# Shaping a helical minibinder against a NifU domain

The target is a bacterial NIF system FeS cluster assembly protein containing a NifU C-terminal domain: MEQIIPQQHRELASRIELALSQIRPYLEADAGDITLKEITEDLVVKVELHGSCVDCSLISMTMKGGVESAIKSVAPEIKSIEAINL

The starting design is a minibinder of 93 residues: HRIIRELKRQIRKYKRMQKKGGKFRLAMNLLSFQVLQIIQKFEKTGKIDKSIARFVLKNLKAALKLLKKKGASKKDIRFVKIQIKLVKKLLNQ

Folding the sequences together gives this model.
């Protein structure tokens, strides 16, 4: 599925991609990845998690926590973050 | 900043002792990453971002409960307890 980013949020998307690039080294050691899929008009950020054990409650919680902490640092205007494939 | 330096030291110490392929390795790395966000924000701004620190503290506490339930090693549990203690100190200054 292609990214769905409204034009008014393209700069925000760039900041989010930078934040995600910081977390990827922590995922790649376990063959994981994360991709930005959508920013809604009301500023919900939707990401897709790739890798083993995406349904594991500990991994889901720590991944969401990692993503959200990185994004809060660079894009505090975001309402929330959702993982679309969990 | 003494607490920030101790947080960094504990993360580096833990990472050197961490076994490749451990059952909880990814989760522990993601918890360390969250603590590093507190540190990176402090290094950029000179101030502790208490919103991020409170969020990370909540996540560390939730993760500790799950790690205990799932039978994580004493080393993993001790590391998370140390992070909780130090982040609490950051919030109380």
């Amino acid at each position: 599925m292609e990214q769905i980013i409204p034009q008014q949020h393209r700069e925000l998307a760039s900041r989010i991609e930078l934040a995600l690039s910081q977390i990827r080294p922590y995922l790649e050691a376990d063959a994981g990845d994360i991709t930005l899929k959508e920013i809604t008009e009301d500023l919900v950020v939707k990401v897709e998690l790739h890798g083993s054990c995406v349904d594991c409650s500990l991994i889901s919680m720590t991944m969401k926590g990692g993503v959200e902490s990185a994004i809060k640092s660079v894009a505090p205007e975001i309402k929330s973050i959702e993982a679309i494939n969990l | 900043h003494r607490i920030i330096r101790e947080l960094k030291r504990q993360i580096r110490k833990y990472k050197r002792m961490q076994k490749k392929g451990g059952k909880f390795r990814l989760a522990m790395n993601l918890l360390s990453f969250q603590v590093l966000q507190i540190i990176q924000k402090f290094e950029k701004t000179g101030k502790i971002d208490k919103s991020i620190a409170r969020f990370v503290l909540k996540n560390l506490k939730a993760a500790l409960k799950l790690l205990k339930k799932k039978g994580a090693s004493k080393k993993d549990i001790r590391f998370v307890k140390i992070q909780i203690k130090l982040v609490k100190k950051l919030l109380n200054q």

The site is mostly helical. Target I23, Y26, L27, L58, I59, M61, T62 and M63 form a largely nonpolar surface, which continues across the small residues G65, G66, S69 and A70. Charged target residues D30, E68 and K72 lie alongside. The binder meets this site with helices 2 and 3.

Every structure and outcome here expresses a computational model's view of the interface, and none is a laboratory measurement. Each mutant is made from, and compared with, the best design so far.

## The contact faces of helices 2 and 3

L31Q+I52E is predicted to be damaging. In the starting design, L31 on helix 2 rests against target T62, and I52 on helix 3 against target S73. The mutant cannot be placed reliably on the target. Making both side chains polar may remove useful packing, though their effects cannot be separated.

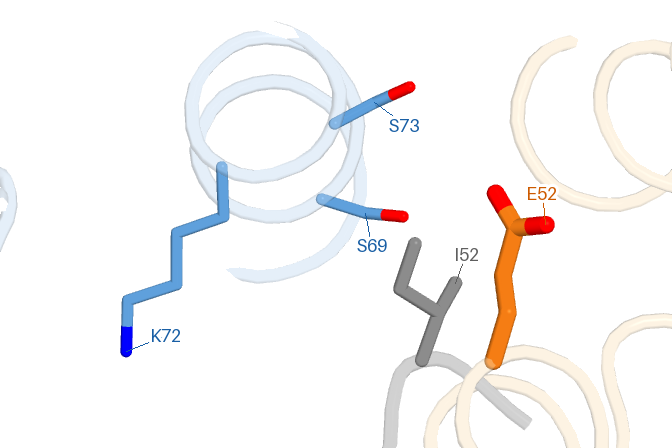
I52E is shown near target S69, K72 and S73, with the old side chain gray, the new one orange and target residues blue. Throughout, dashed lines are the polar contacts of just the one model drawn; the text counts only contacts that most of the models share.

With L26H+F55R, predicted binding is reduced. On helix 2, histidine keeps the leucine's contacts with target L27 and I59 but loses D30. On helix 3, F55 spans target G65, E68, S69 and K72, whereas arginine reaches only E68. Binder R25 also moves its salt bridge from target D30 to E28. The loss of nonpolar coverage is a plausible cost.

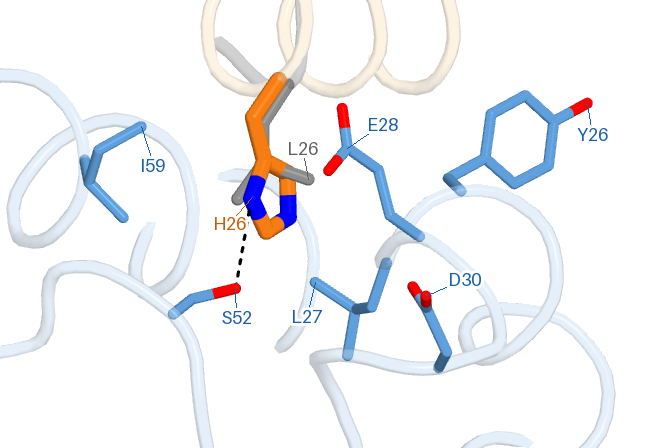
L26H appears among target Y26, L27, D30 and I59.

L36F+K41T is inferior by the score. Phenylalanine meets target Y26 just as leucine does, but threonine, farther along helix 2, loses the lysine's hydrogen bond to the backbone of target S73, probably for lack of reach. Binder F55 also parts from target E68 and K72.

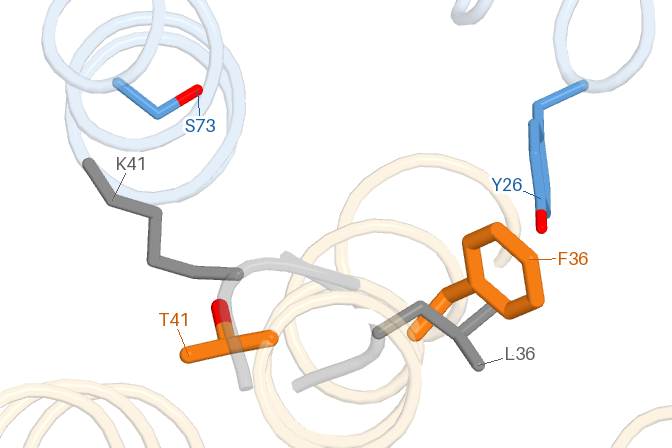
L36F+K41T is drawn with target Y26 and S73.

Predicted affinity decreases with F55N+L66E. Asparagine only grazes target G65, giving up the ring's broad contact, and binder position 66 shifts from target L58 to M61. Both mutations put polar groups where helix 3 had hydrophobic contacts, which may explain the decline.

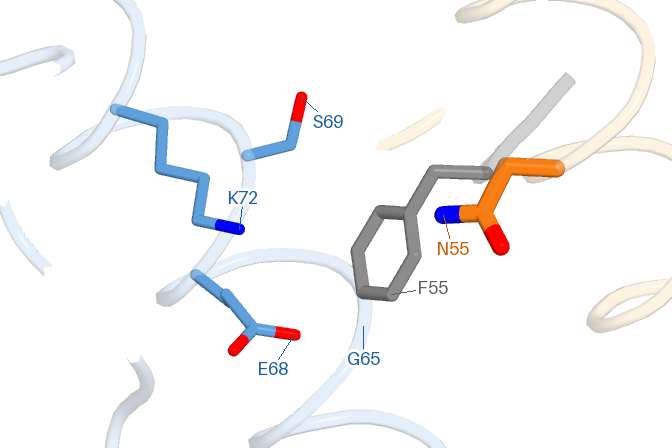
F55N is shown beside target G65, E68, S69 and K72.

Q10E+F55L is superior by the score and becomes the best design so far. Position 10, on helix 1, has no lasting target contact in either form. Leucine retains target E68 and S69, while binder A62 gains target M61 and binder R25 loses its salt bridge. A smaller side chain that is still nonpolar may let helix 3 settle better, but a contribution from Q10E cannot be excluded.

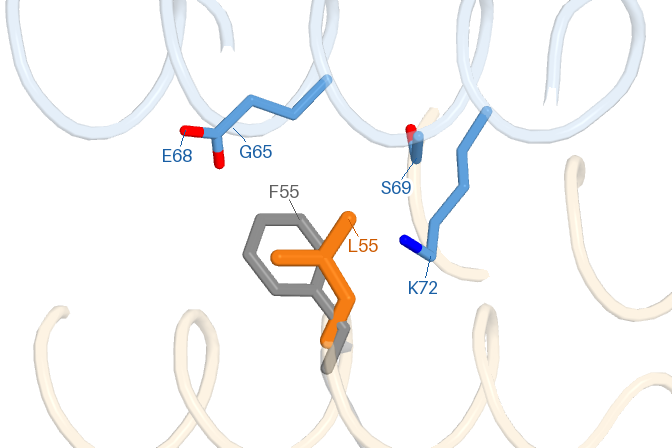
F55L is shown against target G65, E68, S69 and K72.

Adding F24T+Q37L improves predicted binding, and both mutations are carried forward. Threonine gives up most of the contact between F24 and target L58. Leucine covers target S69 and A70 as glutamine does, but has no amide to strip of water, a likely advantage over these small residues. Nearby, binder Q34 moves its hydrogen bond from the backbone of target T62 to S69. Binder A27 gains target T62, and binder L66 gains target M61.

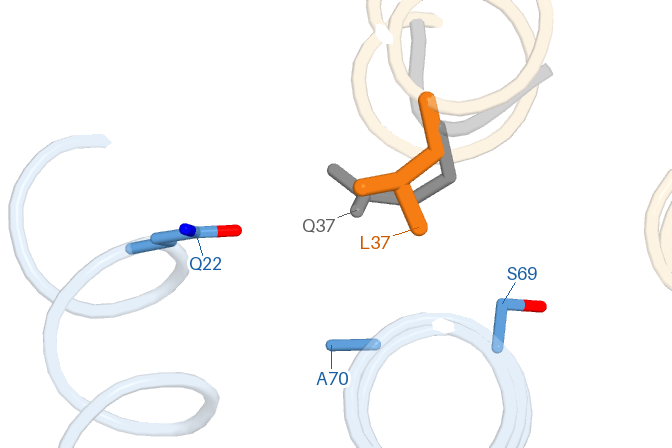
Q37L is drawn with target Q22, S69 and A70.

## Helix 2 and the nonpolar patch

L30N+L66I sharply reduces predicted binding. Binder L30 sits among target L27, T62 and M63, of which asparagine keeps only T62. Isoleucine at 66 preserves contact with target L58 and M61, so suspicion falls mainly on the amide placed in a hydrophobic patch.

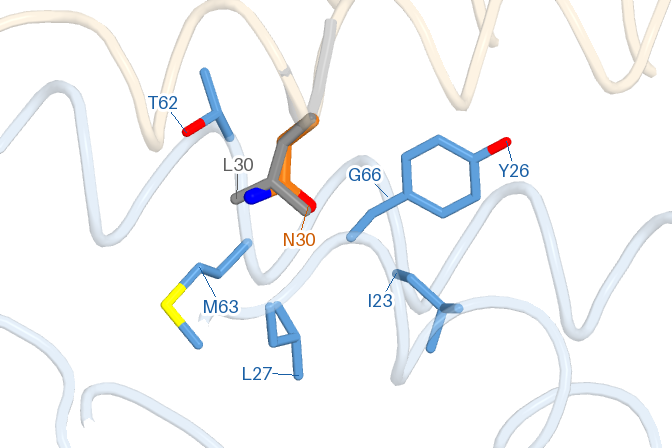
L30N appears among target I23, L27, T62 and M63.

L26R+N29M is far inferior by the score. Before mutation, L26 lies against target L27, D30 and I59, while N29 only brushes target Y26. Afterward, no dependable binding arrangement emerges. Arginine might seem a partner for target D30, but its charge may be poorly accommodated beside the nonpolar residues.

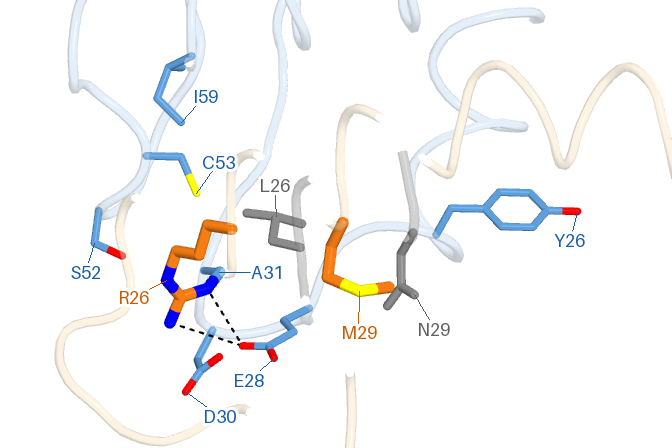
L26R+N29M is shown near target Y26, E28, D30 and I59.

For L30I+L37Q, predicted affinity decreases greatly. Isoleucine keeps target L27, T62 and M63. The restored glutamine merely skims target Q22, S69, A70 and S73, and binder Q34 loses its hydrogen bond to S69. This supports a preference for leucine at 37 without isolating it.

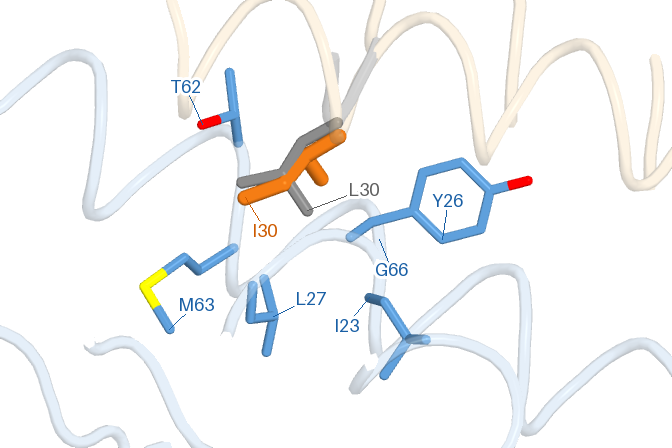
L30I is drawn with target L27, T62, M63 and G66.

## Along helix 3

L55Y+A62Y is predicted to be severely damaging. Y55 adds contact with target G65 and a hydrogen bond to E68, while Y62 meets target M61 as alanine does. Binder Q34 switches back from target S69 to the T62 backbone. The contacts do not readily explain so large a loss, though the bulky rings may disturb how the helices sit.

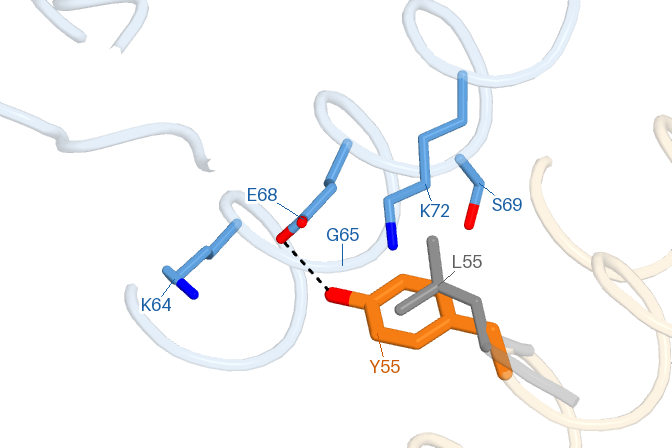
L55Y appears beside target G65, E68, S69 and K72.

Predicted binding is greatly reduced by I52K+A62N. The original I52 touches target K72 and S73, and A62 touches target M61, but the mutant's placement is too uncertain to assign contacts. Lysine may be repelled by target K72, and asparagine may be a poor neighbor for methionine.

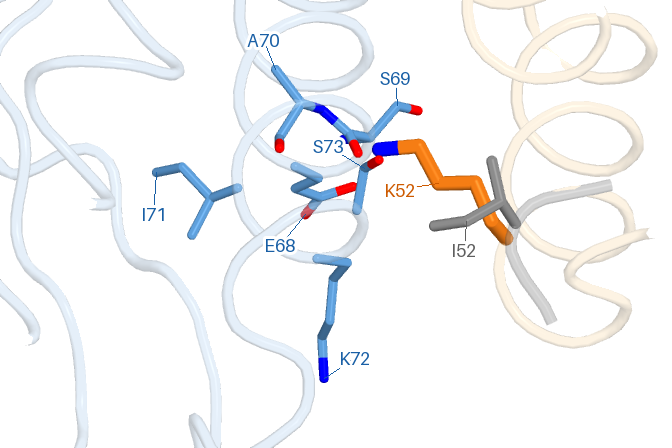
I52K, with the mutant laid onto the earlier design's pose, is shown near target E68, K72 and S73.

I52T+K70R is much inferior by the score. Threonine loses hold of target K72 and S73. Arginine exchanges the lysine's contact with target L58 for a hydrogen bond to S57. That bond apparently does not repay the packing lost at both ends of this helix's contact face.

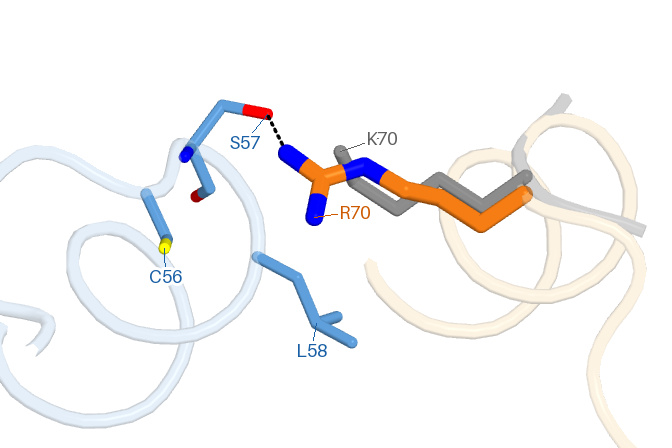
K70R is drawn with target C56, S57 and L58.

## Around target S69

With L37N+Q40Y, predicted affinity decreases steeply. Asparagine forms a hydrogen bond to target S69 but leaves A70, and tyrosine loses the faint contact that Q40 makes with target Q22. Binder Q34 gives up its own bond to target S69, while binder A27 and L66 lose target T62 and M61, respectively. A new polar contact seems a poor trade for this packing.

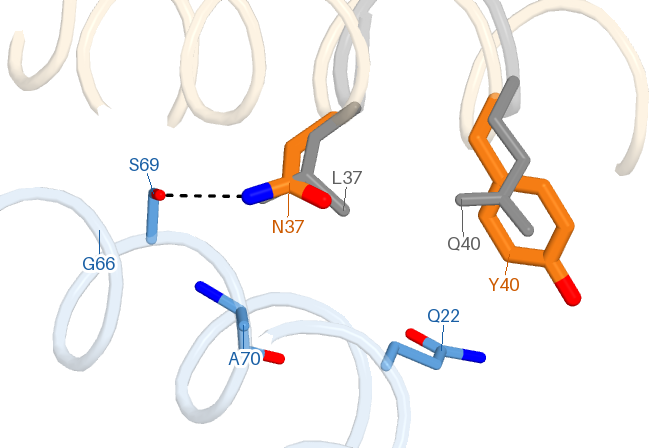
L37N+Q40Y appears with target Q22, G66, S69 and A70.

L30I+L37N is likewise predicted to be very damaging. Position 30 keeps its partners, while N37 again bonds to target S69 and leaves A70 uncovered. Binder Q34 returns to the backbone of target T62. Each mutant that puts an amide in place of L37 fares badly, suggesting that nonpolar coverage matters more here than hydrogen bonding.

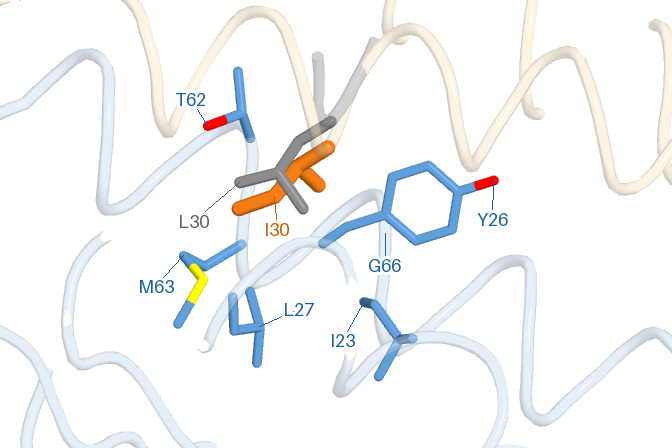
L30I is shown among target I23, L27, T62 and M63.

N29R+N59R reduces predicted binding drastically. Both asparagines make only light contact, N29 with target Y26 and N59, on helix 3, with target M61, G65 and S69. The mutant yields no trustworthy complex. Lightly engaged positions may still lack room for long, charged side chains.

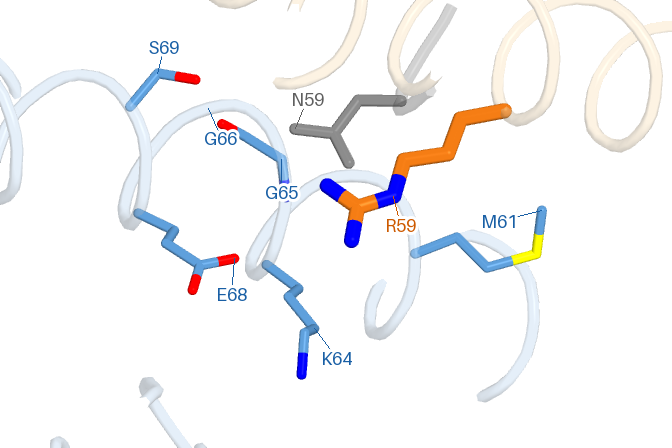
N59R is drawn near target M61, K64, G65 and S69.

## Helix 2 between the target helices

L26I+A27G is far inferior by the score. L26 normally meets target L27, D30 and I59, and A27 meets target L58 and T62, but the mutant has no well-defined position on the target. Isoleucine branches closer to the backbone, while glycine removes a methyl group and tends to destabilize helices. Either could be responsible.

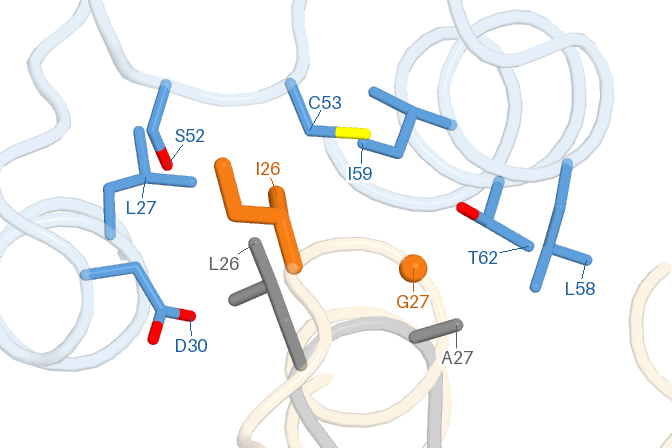
L26I+A27G appears with target L27, D30, L58, I59 and T62.

A large decrease in predicted affinity follows A27T+F33Q. Threonine retains target L58 and T62. The F33 ring bridges target Q22, I23 and Y26 on one helix and G66 and A70 on another, whereas glutamine loses Q22 and A70. Losing this broad aromatic surface is a likely cause, although crowding at binder position 27 remains possible.

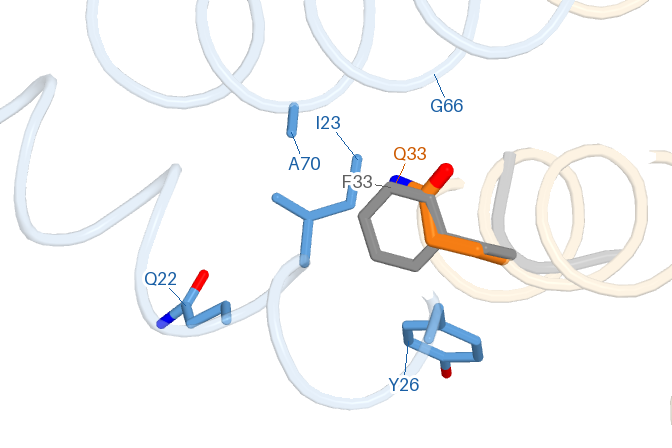
F33Q is shown with target Q22, I23, Y26, G66 and A70.

L30I+L55T is predicted to be strongly damaging. Position 30 again keeps its partners, but threonine holds only target E68 and loses S69. Contact with target G65 passes from binder Q34 to N59. Threonine may be too short and polar to replace leucine here.

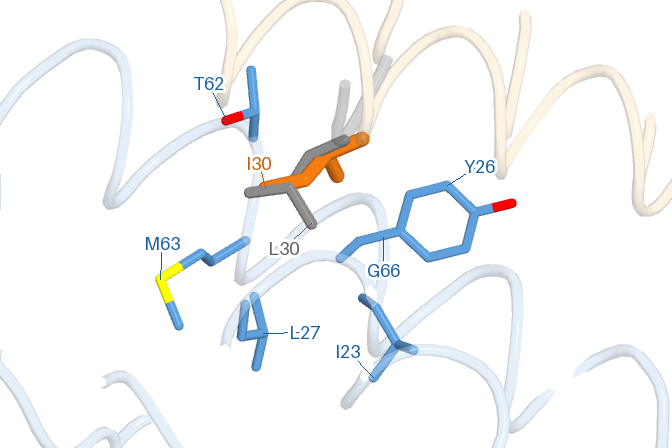
L30I is drawn beside target Y26, L27, T62 and M63.

L26M+L30I increases predicted affinity, and both mutations are kept. Methionine preserves contact with target L27, D30 and I59 and also reaches M63, while isoleucine retains target L27, T62 and M63. Binder N29 now settles against target Y26, binder N59 bonds to the backbone of target G65, and binder Q34 shifts its packing from target G65 to S69. A flexible methionine may fill the patch more fully. L30I is evidently compatible with a favorable prediction, which points toward its partner mutations in the earlier losses, but its own effect is never isolated.

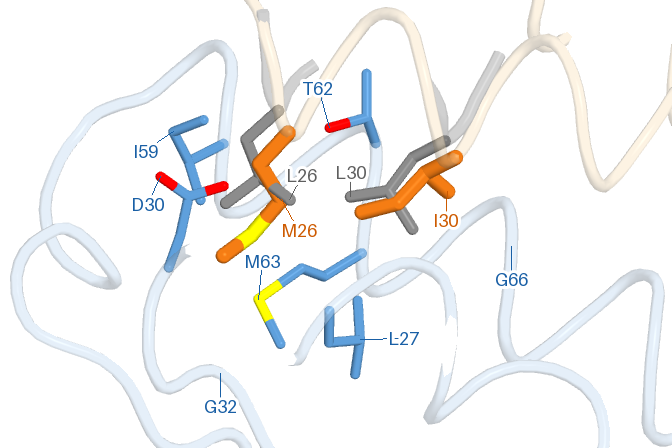
L26M+L30I appears among target L27, D30, I59, T62 and M63.

## The whole interface

The best design overall carries Q10E+F24T+L26M+L30I+Q37L+F55L. It is far superior to the starting design by the score, and its interface is predicted with confidence.

Its sequence is: HRIIRELKREIRKYKRMQKKGGKTRMAMNILSFQVLLIIQKFEKTGKIDKSIARLVLKNLKAALKLLKKKGASKKDIRFVKIQIKLVKKLLNQ

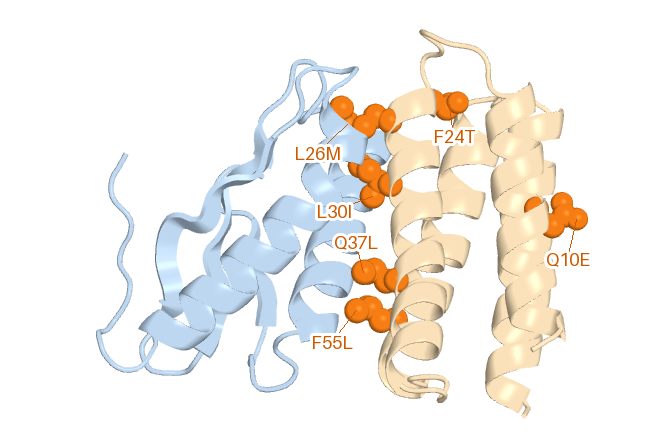
The final complex shows the target in pale blue and the binder in pale orange, with side chains that differ from the start as orange spheres.

The predictions favor a hydrophobic stripe along binder helix 2. Methionine at 26 and isoleucine at 30 share the patch around target L27 and M63, with a small alanine at 27 beside them. Phenylalanine at 33 bridges the target helices, leucines at 31 and 36 meet target T62 and Y26, and leucine at 37 covers target S69 and A70.

On helix 3, they favor aliphatic side chains: I52 and L55 near target K72, a small A62 against target M61, and L66 and L67 against target L58. Binder Q34, K41, N59 and K70 supply modelled hydrogen bonds around this packing.

Because the mutations come in pairs, these preferences remain inferences. With that caution, the predictions argue against polar or charged replacements at binder positions 26, 30, 33, 37, 52 and 55, bulky rings at 55 and 62 together, glycine at 27, and arginines at 29 and 59. They favor keeping well-fitted nonpolar contact over trading it for an extra hydrogen bond.